The target is a lipoprotein from Cellvibrionaceae, or possibly one domain of it. The site is a largely helical surface, with a hydrophobic middle bordered by charged side chains and a loop.

Target sequence: MTRVLLLVFLFVGLQGCGESGHEHFCSKYQYLHGKLTEPGVLPFMTLKRMLRQELNDPAKRDDAKMALFVISDIERGVIRESEEPRDYCLRRKRWESYR

Starting 81-residue minibinder: SDEFDALEKFGEKMLADASSVSEDKKKYYLSRYLNLFEKYREKLKALKESGDEAASEEIEELEEKIEKIAKYIIFLVFFSN

Folding the sequences together gives this model.
Amino acid sequence: MTRVLLLVFLFVGLQGCGESGHEHFCSKYQYLHGKLTEPGVLPFMTLKRMLRQELNDPAKRDDAKMALFVISDIERGVIRESEEPRDYCLRRKRWESYR
Amino acid sequence: SDEFDALEKFGEKMLADASSVSEDKKKYYLSRYLNLFEKYREKLKALKESGDEAASEEIEELEEKIEKIAKYIIFLVFFSN
């Protein structure tokens, strides 16, 4: 049992490098929505400007698109009071980044 | 404050360098930034609700601090691996 789990653990470590990319993103989505959703305080324009600049770096482009998606959803207030942000994130299609 | 100044120093270096941040430092600084962000947000709300026009300079300073902290939080969550 334990011996097999140790070897499988090495291979599962490659397969199960944590959650999927979509699940990992939705965990960040939940975290930020939980911490930063109060209206009128978050500097949306400054944040979007910073994130759009990061789109110019290929190494950061995908993360910047994901961050812009989260920030836009917070700004728009898409999450209803009865719904957890993570659940909303998981059940929908991946949102397109801002152009 | 002394806390903001130290947190700003780390945050600006992080934005400029884009270097990796250890998981321990990431956890530490995220906690500190979120705590200060919430504290400053509550203070800003109280100042604005007071209607005291003499507080306009303090309001502007606090808004600038909140803006910087928000940038550090977002960068730390998405880019500091």

The binder initially met this site with its second and third helices. All structures and binding effects here were computed from models of the interface, and none was measured.

## Design 1

Leu30Gly, Phe37Gly and Ile74Tyr sent predicted binding far below that of the starting design. No reliable pose emerged. Binder Phe37 had rested against target Leu36 and Leu42, and binder Ile74 among target Leu32, Leu47, Met50, Leu51 and Ile71. Glycines can destabilize a helix, and tyrosine may have crowded that hydrophobic patch.

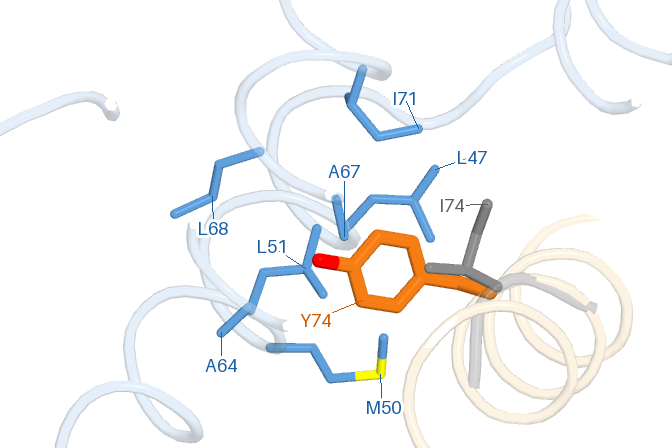
Ile74Tyr overlaid on the earlier pose near target Leu47, Met50 and Leu51, with the old side chain gray, the new one orange and target residues blue. In every panel, a dashed line is a polar contact in that particular model; only those that persist from model to model count as bonds in the text.

## Design 2

Glu67Arg, Phe75Glu and Val77Gln would probably compromise binding severely. In a shifted pose, binder Glu75 formed a salt bridge with target Lys60, but Arg67 lost the hydrogen bond to target Thr46. Binder Gln77 gave up valine's seat against target Lys28, Tyr31 and Leu32, which a new ion pair apparently could not offset.

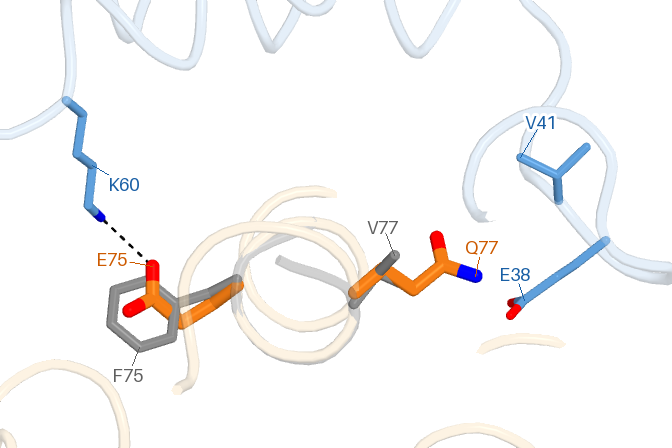
Val77Gln and Phe75Glu with target Glu38, Val41 and Lys60, the old binder overlaid on the new pose.

## Design 3

Checked in silico, Phe37Tyr, Arg41His and Glu67Lys looked like a downgrade. The binder docked differently: its Tyr37 left target Leu36 and Leu42 for Thr46, Arg49 and Met50. Binder His41 lacked arginine's salt bridge to target Glu38, and Lys67 found no stable partner.

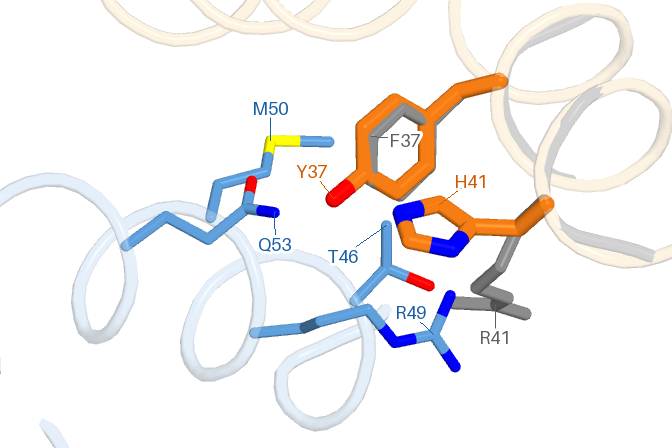
Phe37Tyr and Arg41His with target Thr46, Arg49 and Met50, the old binder overlaid on the new pose.

## Design 4

In the models, Glu67Asp, Ile74Phe and Phe79Trp appeared to compromise binding badly, leaving the pose uncertain. Binder Ile74 and Phe79 had both lain against target Leu51, so enlarging them together may have overfilled that region.

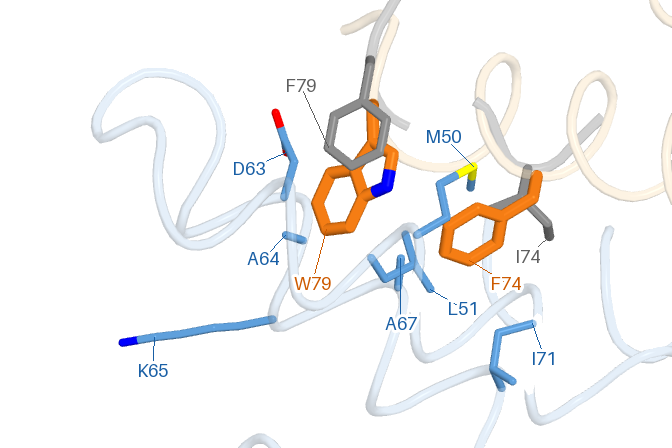
Ile74Phe and Phe79Trp overlaid on the earlier pose near target Met50, Leu51 and Ala64.

## Design 5

With Glu67Leu, Ala70Gly and Phe79Val, the binder was predicted to bind far less tightly and could not be placed reliably. Binder Ala70 had touched target Pro43 and Leu47, while Phe79 reached target Leu51, Glu54, Lys60, Asp63 and Ala64. Shrinking both may have removed too much surface.

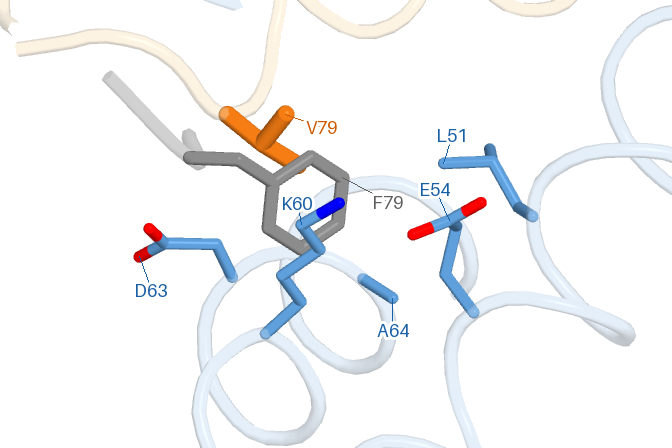
Phe79Val with target Leu51, Glu54, Lys60, Asp63 and Ala64.

## Design 6

Phe37Leu, Arg41Val and Phe79Met brought predicted binding sharply down. The binder lost two interface rings and the charge that had paired with target Glu38. Without a dependable pose, the contacts could not say which mattered.

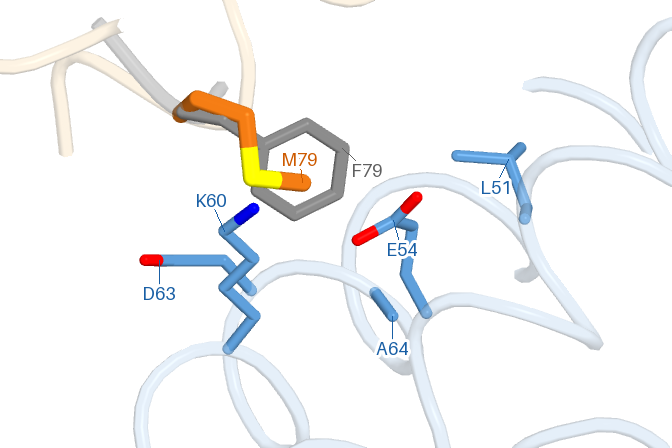
Phe79Met overlaid on the earlier pose near target Leu51, Lys60 and Asp63.

## Design 7

If Arg41Glu, Glu67Ala and Phe75Gln were made, binding would probably suffer greatly. The docking was unresolved. Reversing the charge at binder position 41 could have turned attraction to target Glu38 into repulsion, although that mutation was not tested alone.

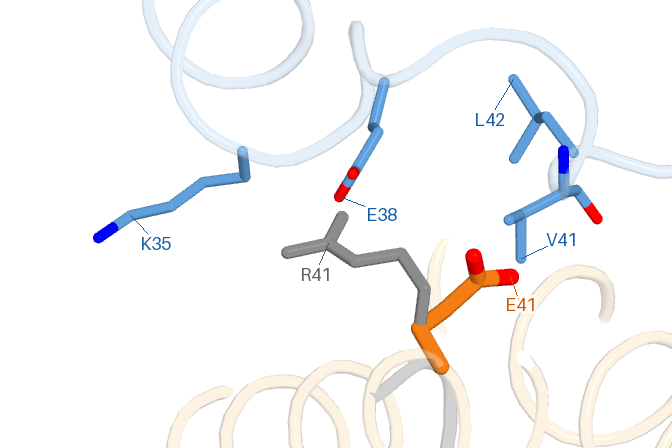
Arg41Glu overlaid on the earlier pose near target Lys35, Glu38 and Val41.

## Design 8

Leu34Val, Arg41Trp and Val77Tyr looked like a major downgrade in silico, with no convincing pose. Binder Leu34 and Val77 had both leaned on target Tyr31, and shortening one while enlarging the other may have spoiled that fit.

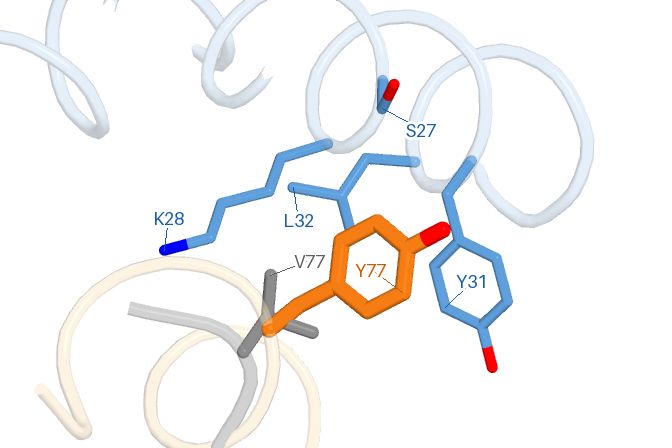
Val77Tyr overlaid on the earlier pose near target Lys28, Tyr31 and Leu32.

## Design 9

By computation, Ala70Leu, Ile74Thr and Phe79Trp appeared to weaken binding greatly, and the binder's placement was unclear. Threonine offered a hydroxyl to the target's hydrophobic patch, while leucine may have been too large beside target Pro43 and Leu47.

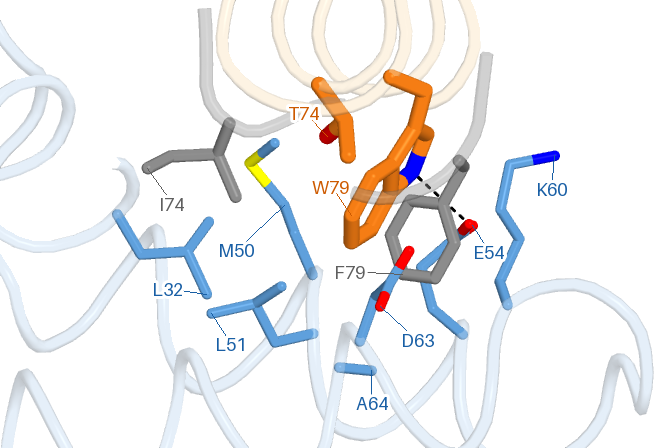
Phe79Trp and Ile74Thr with target Leu32, Met50, Leu51 and Asp63.

## Design 10

With Ala16Lys, Glu67Ala and Phe79His, the binder was predicted to bind far more tightly, and this became the best design so far. The pose shifted. Binder Ala67 traded the hydrogen bond to target Thr46 for nonpolar contact with Thr46, Leu47 and Met50. Binder His79 gave up phenylalanine's broad contacts but hydrogen-bonded to target Asp63, and binder Lys16 made no lasting contact.

A small side chain plausibly let the helix settle closer, while histidine suited the carboxylate. Neither was isolated, and Glu67Ala had not been enough in design 7.

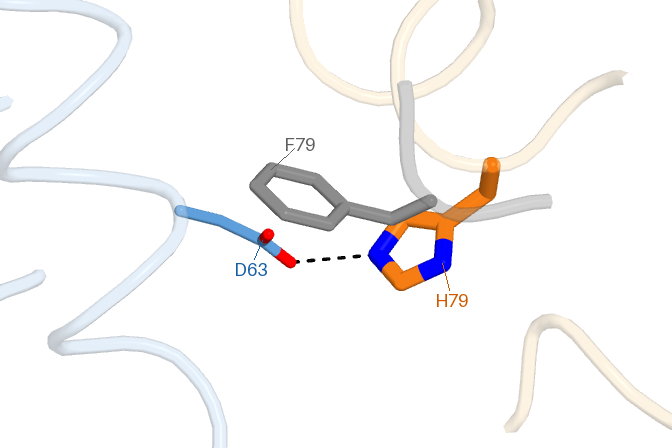
Phe79His with target Asp63, the old binder overlaid on the new pose.

## Design 11

Leu30Phe, Glu63Arg and Lys71Ala put predicted binding far below design 10, with no trustworthy pose. Binder Leu30 had contacted target Tyr31, and binder Glu63 target Pro43, so bulkier replacements may have fitted poorly. The binder also lost Lys71, the salt-bridge partner of target Glu54.

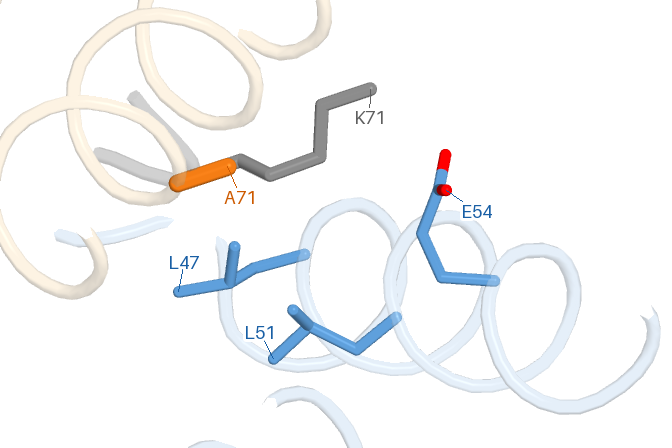
Lys71Ala overlaid on the earlier pose near target Leu47, Leu51 and Glu54.

## Design 12

Ala6Glu, Leu15Ile and Arg41Thr would probably improve binding, and all were carried forward in the best design so far. Binder Ile15 rested on target Lys60, which leucine had only grazed, while Glu6 stayed off the interface. Binder Thr41 surrendered arginine's hydrogen bonds to the target backbone and lay against target Pro39 and Val41. Binder Phe37 also reached Pro39, so a snugger fit along that loop may have contributed.

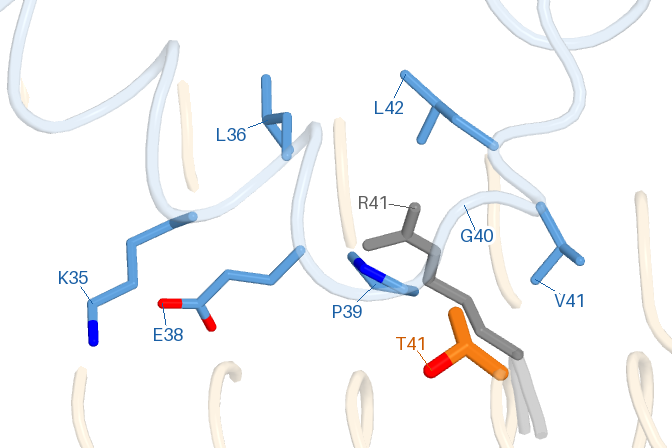
Arg41Thr with target Glu38, Pro39, Gly40 and Val41.

## Design 13

Checked in silico, Glu63Asp, Ile66Val and Lys71Ala looked like a wash, so design 12 was kept. Binder Asp63 and Val66 both retained contact with target Pro43. Binder Ala71 lost the salt bridge to target Glu54, while binder Glu12 moved from that like charge to pair with target Lys60, perhaps compensating. This suggested that Lys71Ala alone did not explain design 11.

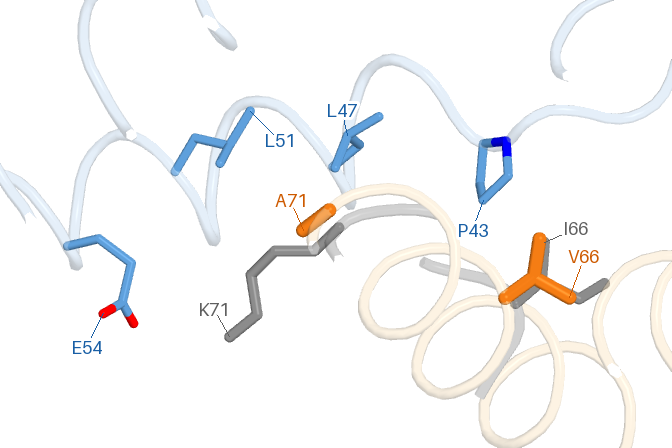
Lys71Ala and Ile66Val with target Pro43, Leu47, Leu51 and Glu54.

## Design 14

In the models, Phe37Glu, Glu64Asp and Lys71Val appeared to compromise binding. Binder Asp64 preserved the salt bridge to target Arg49, and Val71 kept target Leu51 but lost Glu54. Binder Glu37 exchanged contacts with target Leu36, Pro39 and Leu42 for an ion pair with Lys35. Since design 13 had tolerated losing the lysine, the missing ring was the likelier cost.

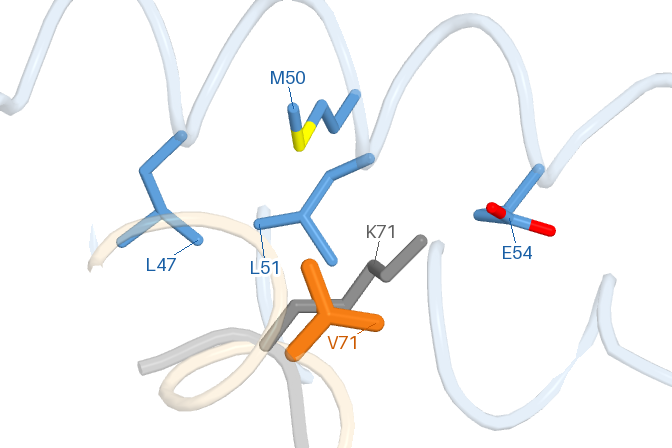
Lys71Val with target Leu47, Met50, Leu51 and Glu54.

## Design 15

With Ile15Leu, Ala67Glu and Val77Thr, the binder was expected to bind far less tightly. As the pose shifted, binder Leu15 and Glu67 lost stable contact, and Thr77 left target Lys28, Tyr31 and Leu32. Polar groups at binder positions 67 and 77 probably suited the nonpolar contacts of design 12 poorly.

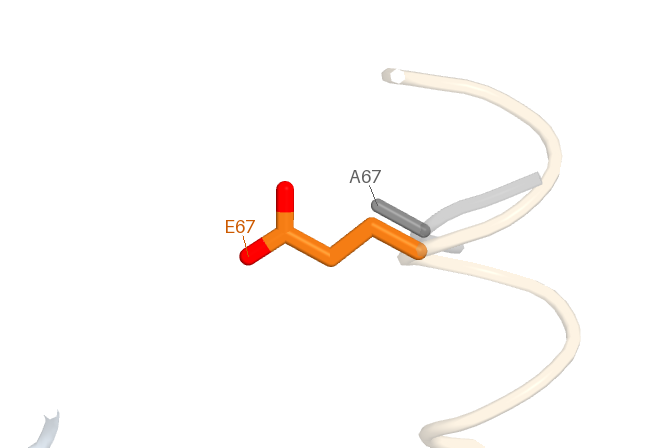
Ala67Glu, with the old binder overlaid on the new pose and no target residue near enough to draw.

## Design 16

Ile15Leu, Leu34Lys and Phe78Leu drove predicted binding far down. Binder Leu15 still reached target Lys60, but Lys34 lost leucine's contact with target Lys35, possibly through repulsion. Binder Leu78 kept the backbone hydrogen bond to target Lys28 yet missed Phe25 and Val70, suggesting that it underfilled the ring's space.

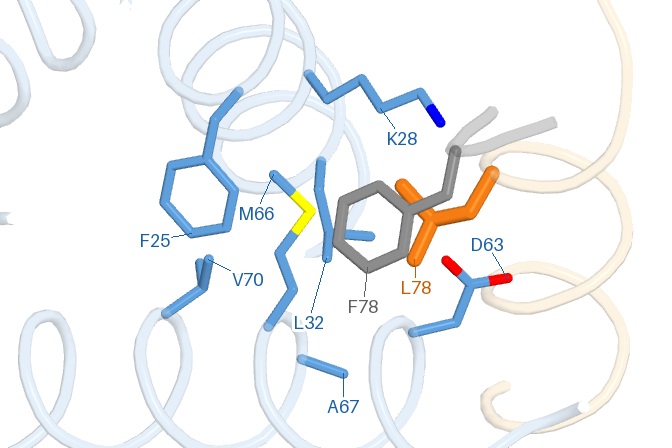
Phe78Leu with target Phe25, Lys28, Leu32, Met66 and Val70.

## Design 17

Phe37Tyr, Ala67Pro and Ile73Val would probably damage binding severely. The binder docked differently, with its Tyr37 against target Arg49 and Met50, much as in design 3, and its Val73 against target Leu42 and Met50. Binder Pro67 lost alanine's contacts and may have distorted the helix.

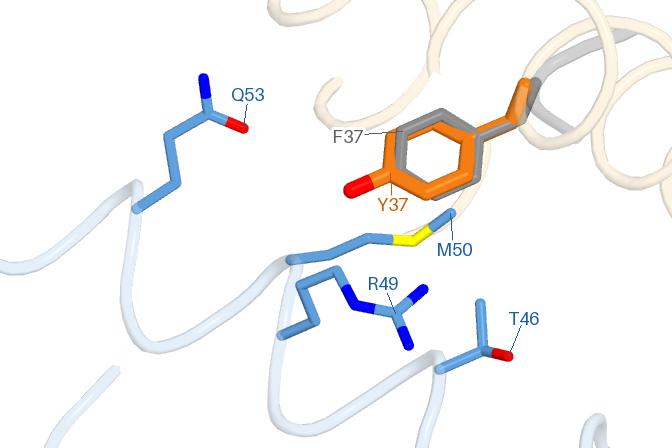
Phe37Tyr with target Thr46, Arg49 and Met50, the old binder overlaid on the new pose.

## What the predictions favored

Design 12 was the best overall, with a confidently modelled interface and far stronger predicted binding than the start. It carried Ala6Glu, Leu15Ile, Ala16Lys, Arg41Thr, Glu67Ala and Phe79His.

Final sequence: SDEFDELEKFGEKMIKDASSVSEDKKKYYLSRYLNLFEKYTEKLKALKESGDEAASEEIEELEEKIAKIAKYIIFLVFHSN

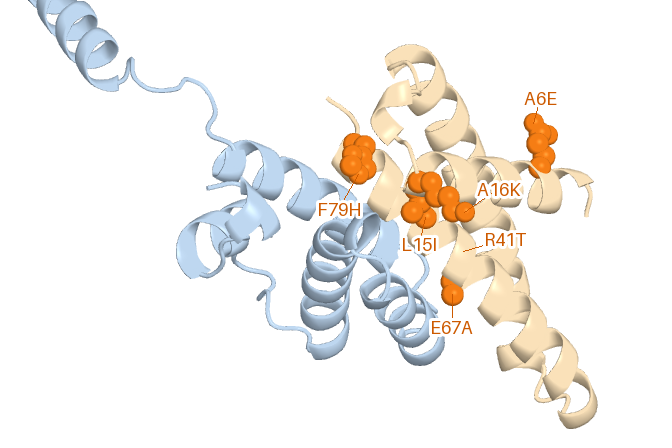
The final complex, with the target pale blue, the binder pale orange and side chains that differ from the start as orange spheres.

Because mutations always came in groups, individual preferences remained inferences. The predictions favored a hydrophobic face on the binder's third helix: small Ala67 and Ala70 against target Leu47, Ile74 against target Leu32 and Ile71, Val77 beside target Tyr31, and aromatic Phe78 reaching target Phe25 and Val70. On the second helix, they favored Leu34 against target Lys35, with Phe37 and compact Thr41 along the target's Pro39 loop.

At the edges, binder His79 supplied a hydrogen bond to target Asp63, Ile15 met target Lys60, and an acid at binder position 64 paired with target Arg49. Binder positions 63, 66 and 71 tolerated some shortening. The predictions argued against glycine or proline in the contact helices, extra bulk or polarity on the hydrophobic face, and trading nonpolar contacts for a salt bridge.